The target is a lamin tail domain-containing protein from Corynebacterium.

Target sequence: MALAVNVMAAPAIGAPASPIKINEVVTNGDEVSDWVELVNTSGVDVDISGWTAIDDGKKSVAITFPTDTSVPAGGFYRFYTENATPDGSKGFGLGGADSMTIRNTAGEEIDSFKWSKHPRILDDVNTSWSRIPDGAEDQWRECPIVCVRGLGLHVVRESVGVCHG

Starting minibinder sequence: DLEFLRKLKAELEKEAASGNPGYYRLRLRLDDDKLIITLSDDKNKSKSIEIPYSEFEKYSDDVKGFVEVIKERVAEKL

The two are predicted to dock like this:
């Protein structure tokens, strides 16, 4: 069964293919912090422990995802960048002309997204830069968003990352 | 349209006030042809469901009825 050894035979030594993509960014208007959502386009959970997120800011502090951080198969993982960061670091704000770069533990770029302005805030409705459809290669759009507060399991965390509706 | 999204947010917040953990942390995105609903748990992991415009446009004057549709779709996704 020599032909059963498929894509594993030559993984990219420098830049591995990854199903993890940046899917949505909120760069202003959130009551807690700017934030980023990752999508996992594969059918298996992906461990991102030790991966990093950073923007273009010269004084930005990279966020390192803590142990036991994963993105569920076909699912999403959201993190705050400037307040209530997943590693407790100071992180960074997302400016109007800025970027997001995700790197693996070897420092290889997994995905990046660059934008030239904040998404518009439409009166009392915030907007994001969203990949639409989720996970699409080159389909970024401004997308109106609303968050609906739950029972507050996230709102009771002391580091305070809340989705205010 | 944005006004429907606002009304939907308000009605869902009433439901969330009595709510169950994890499944009432909803993020709604309105695209041209669909409503995308992301369901988050307490570890910031989530999944999504999509409701095409053709399905929700008939609820434009019945936001409470549409909340029940969302609750059914959320239950099915779980």
């Amino acid at each position: 069964m020599a032909l059963a050894v498929n894509v594993m035979a030559a993984p990219a030594i420098g830049a591995p293919a990854s199903p993890i993509k940046i899917n949505e960014v909120v760069t202003n208007g959130d009551e807690v912090s700017d934030w980023v959502e990752l999508v996992n386009t594969s059918g298996v959970d992906v461990d991102i422990s030790g991966w990093t997120a950073i923007d273009d800011g010269k004084k930005s502090v990279a966020i390192t995802f803590p142990t036991d951080t994963s993105v569920p198969a076909g699912g999403f993982y959201r993190f705050y960048t400037e307040n209530a960061t997943p590693d407790g670091s100071k992180g960074f704000g997302l400016g109007g002309a800025d970027s997001m770069t995700i790197r693996n533990t070897a420092g290889e770029e997994i995905d990046s997204f660059k934008w030239s302005k904040h998404p518009r805030i439409l009166d009392d409705v915030n907007t994001s830069w969203s990949r639409i459809p989720d996970g699409a290669e080159d389909q970024w759009r401004e997308c109106p968003i609303v968050c609906v507060r739950g029972l507050g399991l996230h709102v009771v965390r002391e580091s305070v990352g809340v989705c205010h509706g | 349209d944005l006004e429907f999204l606002r009304k939907l947010k308000a009605e869902l917040e009433k439901e969330a006030a009595s709510g169950n953990p994890g499944y009432y942390r909803l993020r709604l995105r309105l695209d041209d042809d669909k409503l995308i609903i992301t369901l988050s748990d307490d570890k910031n992991k989530s999944k999504s469901i999509e409701i095409p415009y053709s399905e929700f446009e008939k609820y434009s004057d019945d936001v409470k009825g549409f909340v029940e549709v969302i609750k059914e779709r959320v239950a099915e996704k779980l």

All structures here are computer models, and every effect on binding is predicted from them rather than measured.

## Trial 1: A loop and strand 1

Problem: The starting binder is the first reference. How does it fare with serine in place of Gly19, tryptophan in place of Arg27 and phenylalanine in place of Leu28?

Solution: The set is computed to be unfavorable, with no reliable binding pose. Arg27 forms salt bridges with target Glu24 and Glu37, which tryptophan cannot do, though any of the mutations may contribute.

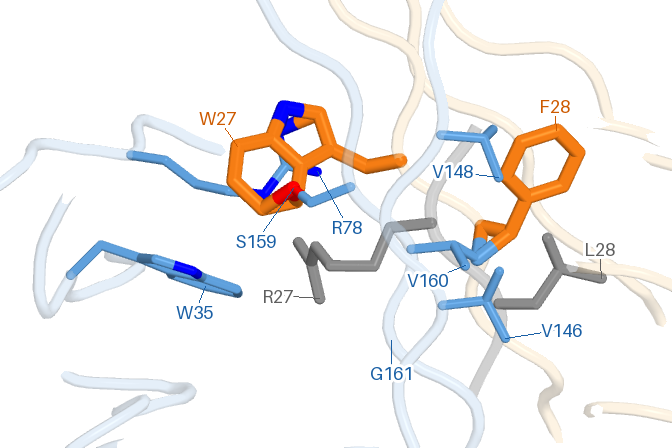
Tryptophan in place of Arg27 and phenylalanine in place of Leu28 (old side chains gray, new orange), with target Trp35, Arg78 and Val146 (blue). In every panel, a dashed line is a polar contact in that particular model; the description keeps to bonds found in a majority of the models.

## Trial 2: Helix 1

Problem: What follows from isoleucine in place of Leu5, proline in place of Leu12 and aspartate in place of Ser18?

Solution: These mutations are computed to be unfavorable, leaving the binder's placement uncertain. In the reference, Leu5 rests against target Pro144 and Val146, and Leu12 against target Val148. Proline may disrupt the helix presenting both leucines.

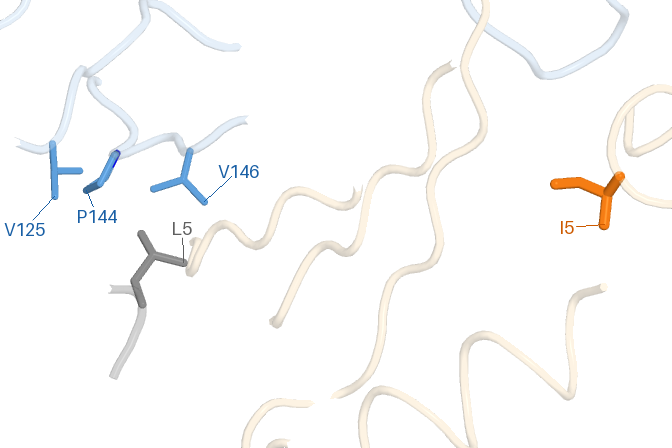
Isoleucine in place of Leu5, overlaid on the reference pose, with target Val125, Pro144 and Val146.

## Trial 3: Two arginines

Problem: Does strand 1 benefit from aspartate in place of Arg25 and tyrosine in place of Arg27?

Solution: The pair is computed to be favorable and gives the new reference. Arg25 only grazes the target, whereas Asp25, in a shifted pose, lies against target Arg149 and hydrogen-bonds to the Gly150 backbone. Tyr27 gives up the arginine's salt bridges but contacts target Trp35, Arg78 and Cys147. Less positive charge near two target arginines plausibly helps.

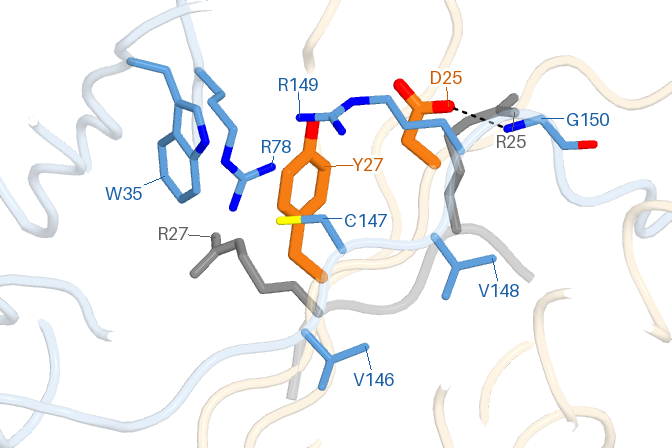
Aspartate in place of Arg25 and tyrosine in place of Arg27, with target Trp35, Arg78 and Arg149.

## Trial 4: Small polar residues

Problem: What about serine in place of loop residue Asn20, plus asparagine in place of Leu26 and threonine in place of Arg29 on strand 1?

Solution: This is computed to be strongly unfavorable, and no dependable pose emerges. Leu26 contacts target Leu151, while Arg29 pairs with target Glu24, Glu37 and Asp134. Removing either the hydrophobic group or the charge could be costly.

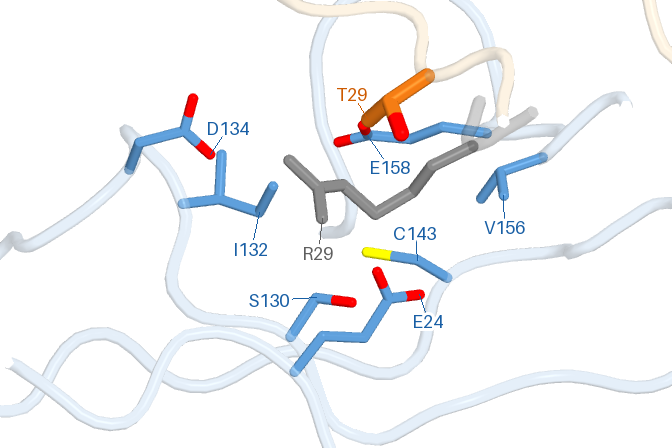
Threonine in place of Arg29, with target Glu24, Ser130 and Asp134.

## Trial 5: Adding a hydroxyl

Problem: How does serine in place of Ala16, in helix 1, compare?

Solution: It is computed to be roughly neutral, so the reference stays. Alanine sits against target Leu151, while serine only brushes Val148 through Leu151. Binder Tyr23 gains contacts as Arg29 loses its bridge to target Glu37, perhaps an even exchange.

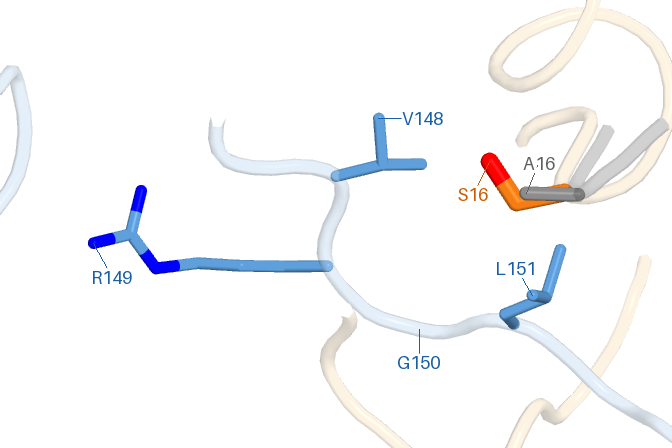
Serine in place of Ala16, with target Val148 through Leu151.

## Trial 6: Helices and strands

Problem: What comes of isoleucine in place of Glu15, leucine in place of Asp25, glutamine in place of Asn44 and phenylalanine in place of Lys71?

Solution: Together they are computed to be strongly unfavorable. Leucine cannot reproduce Asp25's hydrogen bond to target Gly150, but without a trustworthy pose the cause remains open.

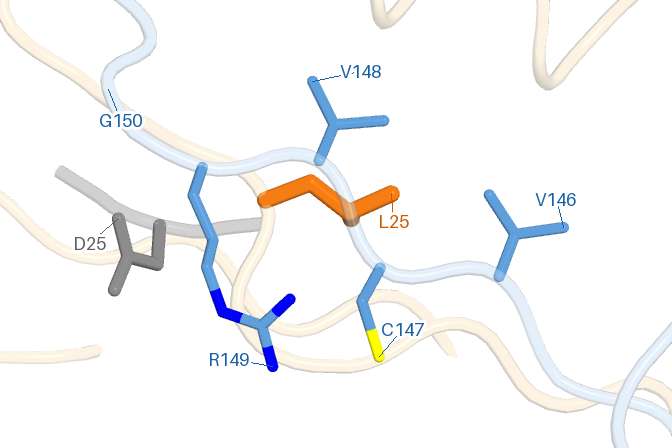
Leucine in place of Asp25, overlaid on the reference pose, with target Arg149 and Gly150.

## Trial 7: The middle of strand 1

Problem: What does asparagine in place of Leu28 do alone?

Solution: The mutation is computed to be strongly unfavorable, and the binder cannot be placed reliably. Leu28 shares a backbone hydrogen bond with target Val146. Asparagine has the same backbone groups, so the hydrophobic side chain probably helps hold the strand in position.

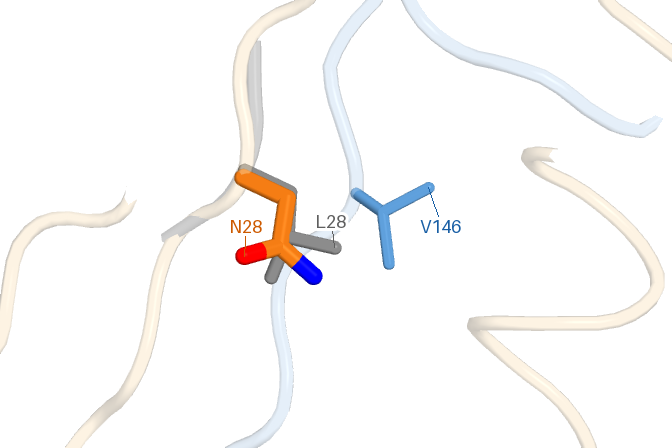
Asparagine in place of Leu28, with target Val146.

## Trial 8: Charged positions

Problem: How does the binder respond to tryptophan in place of Arg6, glutamate in place of Asp32 and glutamate in place of Lys47?

Solution: The combination is computed to be strongly unfavorable, with no settled pose. In the reference, Arg6 in helix 1 pairs with target Asp123, loop residue Asp32 pairs with target Arg141, and Lys47 has no lasting target contact. Disturbing either salt bridge could explain the result.

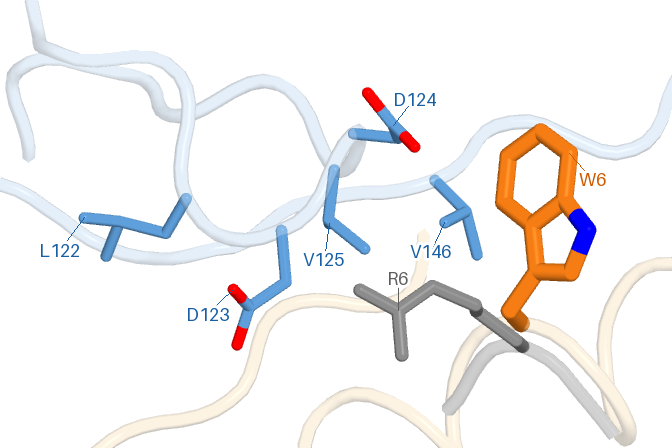
Tryptophan in place of Arg6, with target Asp123, Asp124 and Val125.

## Trial 9: Strand 3

Problem: What is the effect of lysine in place of Ser48?

Solution: Lysine is computed to be favorable and joins the reference. It keeps serine's contact with target Phe76 and adds salt bridges to target Glu37 and Asp134, although binder Arg29 loses its bridge to Glu37. A long, positive side chain appears to suit this acidic patch.

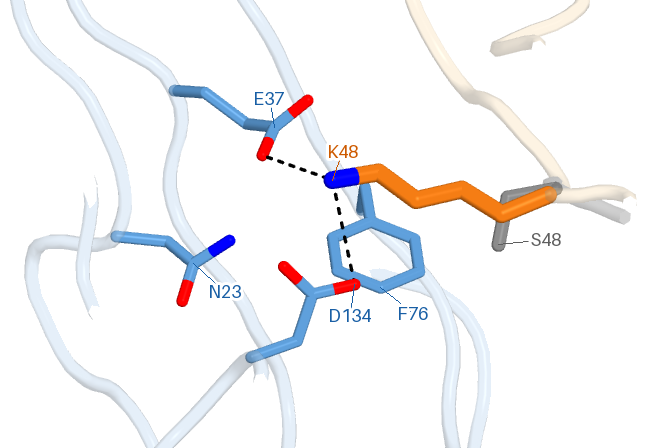
Lysine in place of Ser48, with target Glu37, Phe76 and Asp134.

## Trial 10: Strands 1 and 3

Problem: What happens with arginine in place of Asp25, isoleucine in place of Leu26, arginine in place of Tyr27 and serine in place of Lys48?

Solution: This set is computed to be strongly unfavorable and yields no credible pose. It undoes the mutations kept so far, removing the lysine that bridges to target Glu37 and Asp134. Only Ile26 distinguishes it from the starting binder, so branching near the backbone may also hurt.

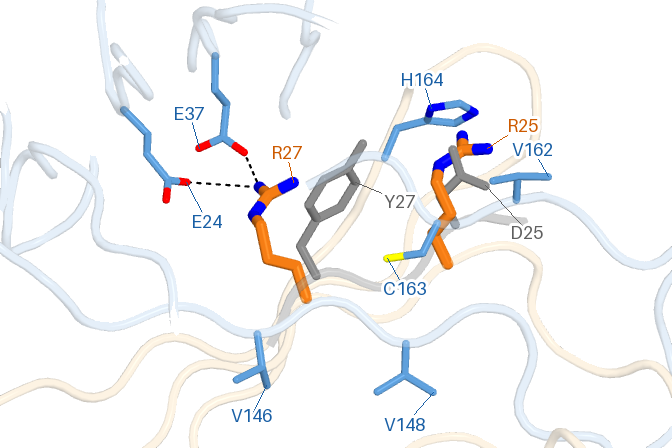
Arginine in place of both Asp25 and Tyr27, with target Glu24, Glu37 and Val148.

## Trial 11: Loop, strand and helix

Problem: How do aspartate in place of Asn20, arginine in place of Tyr27 and lysine in place of Arg73 fare?

Solution: They are computed to be favorable, and all enter the reference. Arg27 keeps tyrosine's packing partners and adds a salt bridge to target Glu37, despite the nearby positive charge of target Arg78. Binder Asp25 gains a bridge to target Arg149. Asp20 makes only glancing contact and Lys73 none that persists, making Arg27 the likeliest contributor.

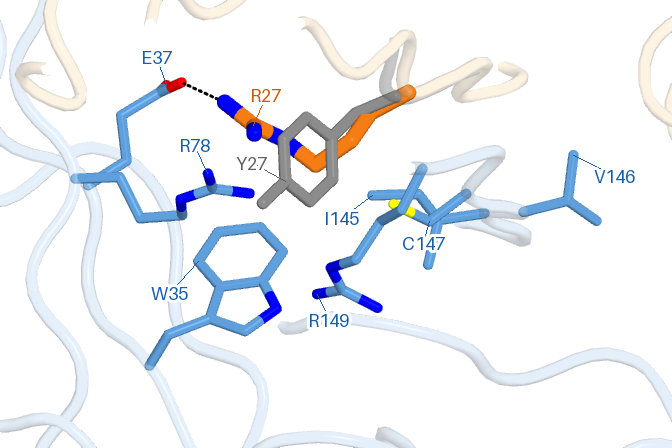
Arginine in place of Tyr27, with target Trp35, Glu37 and Arg78.

## Trial 12: A ring at position 25

Problem: Does phenylalanine in place of Asp25 suit strand 1?

Solution: The swap is computed to be strongly unfavorable. The ring lies against target Arg78, Cys147 and Arg149, but aspartate's salt bridges to both arginines disappear. Charge seems to matter more here than bulk.

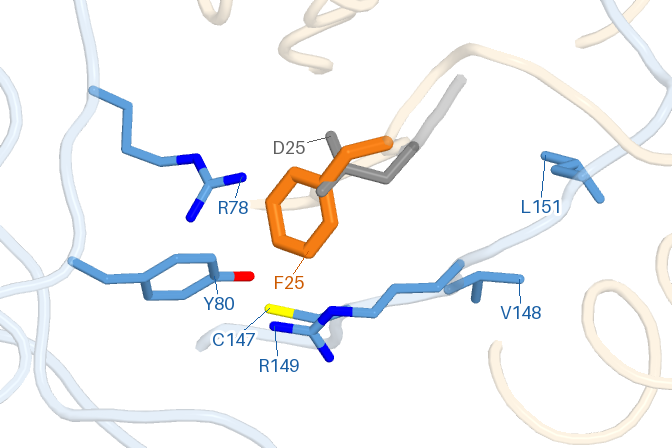
Phenylalanine in place of Asp25, with target Arg78, Cys147 and Arg149.

## Trial 13: A loop and two strands

Problem: What results from isoleucine in place of Asp20, tyrosine in place of Arg27 and glycine in place of Asn44?

Solution: The trio is computed to be unfavorable. Ile20 settles against target Gly152 and His154, but Tyr27 lacks the bridge to target Glu37, and Gly44 retains only the backbone bond to target Arg78. The lost polar contacts may outweigh the added packing.

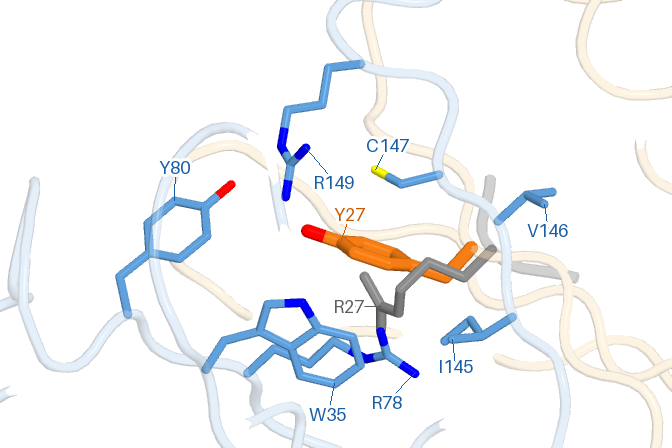
Tyrosine in place of Arg27, with target Trp35, Arg78 and Ile145.

## Trial 14: Two aromatic rings

Problem: What about tyrosine in place of Arg27 with phenylalanine in place of Lys71, in helix 3?

Solution: This pairing is computed to be unfavorable. The bridge from position 27 to target Glu37 goes again. Lys71 contacts target Val155 and Val160, whereas Phe71 merely skims target Arg157, so either mutation could contribute.

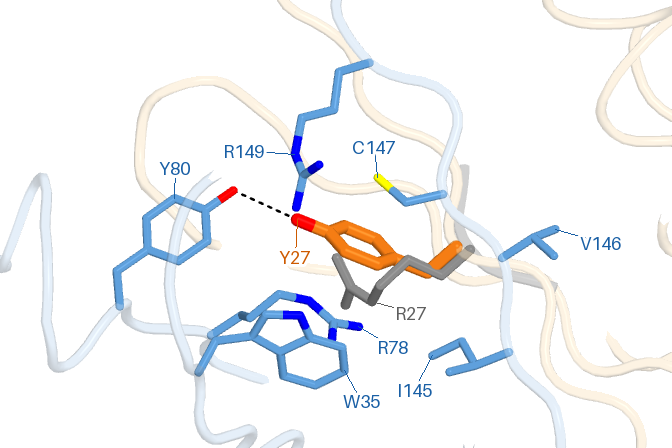
Tyrosine in place of Arg27, with target Trp35, Arg78 and Cys147.

## Trial 15: Position 27 alone

Problem: What does tyrosine in place of Arg27 do by itself?

Solution: Alone, it is computed to be unfavorable. Both side chains contact target Trp35, Arg78, Ile145 and Cys147, but only arginine pairs with Glu37. Binder Asp25 also loses its bridge to target Arg78. The gain in trial 3 may therefore owe more to Asp25 than to tyrosine.

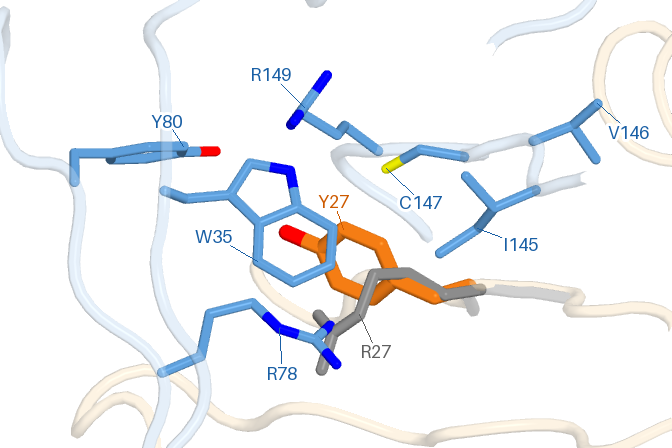
Tyrosine in place of Arg27, with target Trp35, Ile145 and Cys147.

## Trial 16: A loop and strand 3

Problem: With Arg27 retained, how do isoleucine in place of Asp20 and glycine in place of Asn44 compare?

Solution: The two are computed to be strongly unfavorable. Ile20 hardly reaches the target, and Asn44's side-chain contacts with target Arg78 vanish. The backbones of binder Glu15, Ala16 and Gly19 lose hydrogen bonds to target His154. Trial 13 shares these losses, so they do not explain the larger penalty.

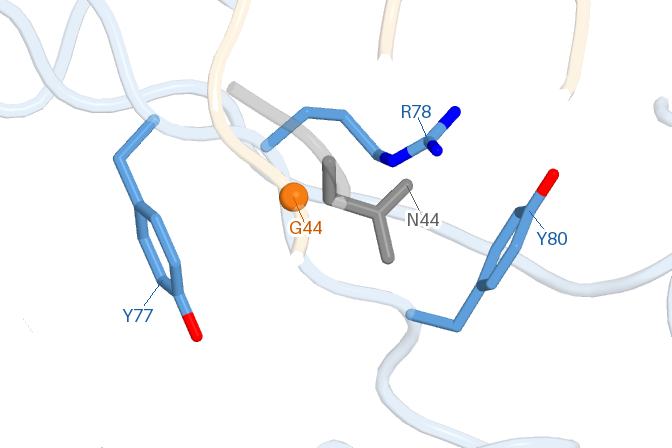
Glycine in place of Asn44, with target Tyr77, Arg78 and Tyr80.

## Trial 17: From helix 1 to strand 1

Problem: What follows from serine in place of Ala16, threonine in place of Gly22 and valine in place of Leu26?

Solution: These are computed to be strongly unfavorable. Val26 keeps leucine's contacts, but Ser16 loses alanine's bond to target His154. The backbone bond at position 22 moves from target Gly150 to Leu153, and binder Tyr23 loses its bond to target Leu151. The loop may need glycine's flexibility, though this is not tested alone.

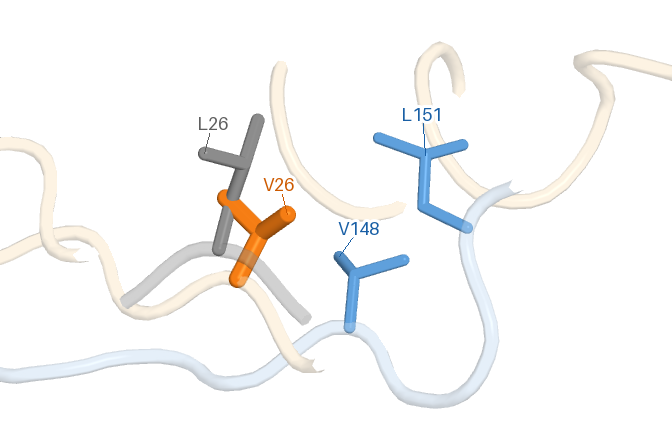
Valine in place of Leu26, with target Val148 and Leu151.

## Trial 18: Two helices and strand 3

Problem: How does the binder fare with valine in place of Leu2, glycine in place of Asn44, isoleucine in place of Lys45 and isoleucine in place of Lys71?

Solution: The set is computed to be favorable and becomes the reference. Val2 keeps leucine's partners, and Gly44 keeps the backbone bond to target Arg78. Ile45 trades a hydrogen bond with target Ser70 for contact with Tyr77, staying against Pro72. Ile71 meets target Ser159, and binder Lys9 gains a bridge to target Glu31. Hydrophobic packing by Ile45 may help, but no mutation can be credited separately.

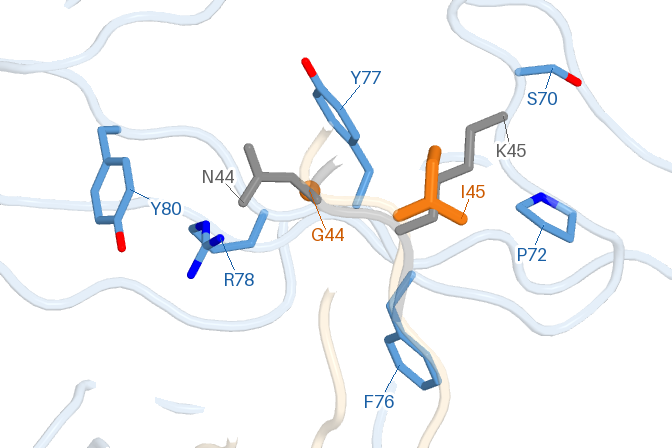
Isoleucine in place of Lys45 and glycine in place of Asn44, with target Pro72, Tyr77 and Arg78.

## What the target wants

The best design comes from trial 18 and is computed to be far more favorable than the start. It carries Val2, Asp20, Asp25, Gly44, Ile45, Lys48, Ile71 and Lys73, with Arg27 restored.

Final sequence: DVEFLRKLKAELEKEAASGDPGYYDLRLRLDDDKLIITLSDDKGISKKIEIPYSEFEKYSDDVKGFVEVIIEKVAEKL

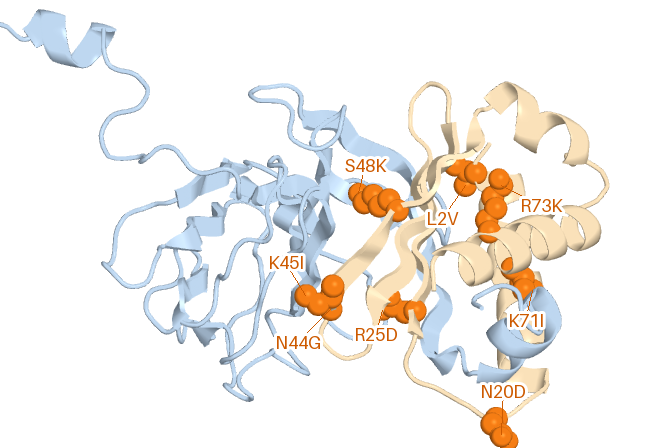
The final complex, with the target pale blue, the binder pale orange and side chains that differ from the start as orange spheres.

The predictions favor a binder that pairs backbone to backbone along two stretches: binder residues 22 to 30 with target Pro144 through Leu151, and binder residues 44 and 46 with target Arg78 and Phe76. Hydrophobic side chains at binder positions 2, 5 and 12 cover target Pro144, Val146 and Val148.

They also favor matched charges. Single mutations support Asp25 beside target Arg78 and Arg149, Arg27 reaching target Glu37, and Lys48 between target Glu37 and Asp134. Binder Arg6, Arg29 and Asp32 supply further salt bridges, though they are tested only in combinations.

The clearest things to avoid, by these predictions, are phenylalanine at binder position 25 and asparagine at 28, followed by tyrosine at 27. Combined mutations also suggest caution about putting proline in helix 1 or replacing Gly22 or Leu26.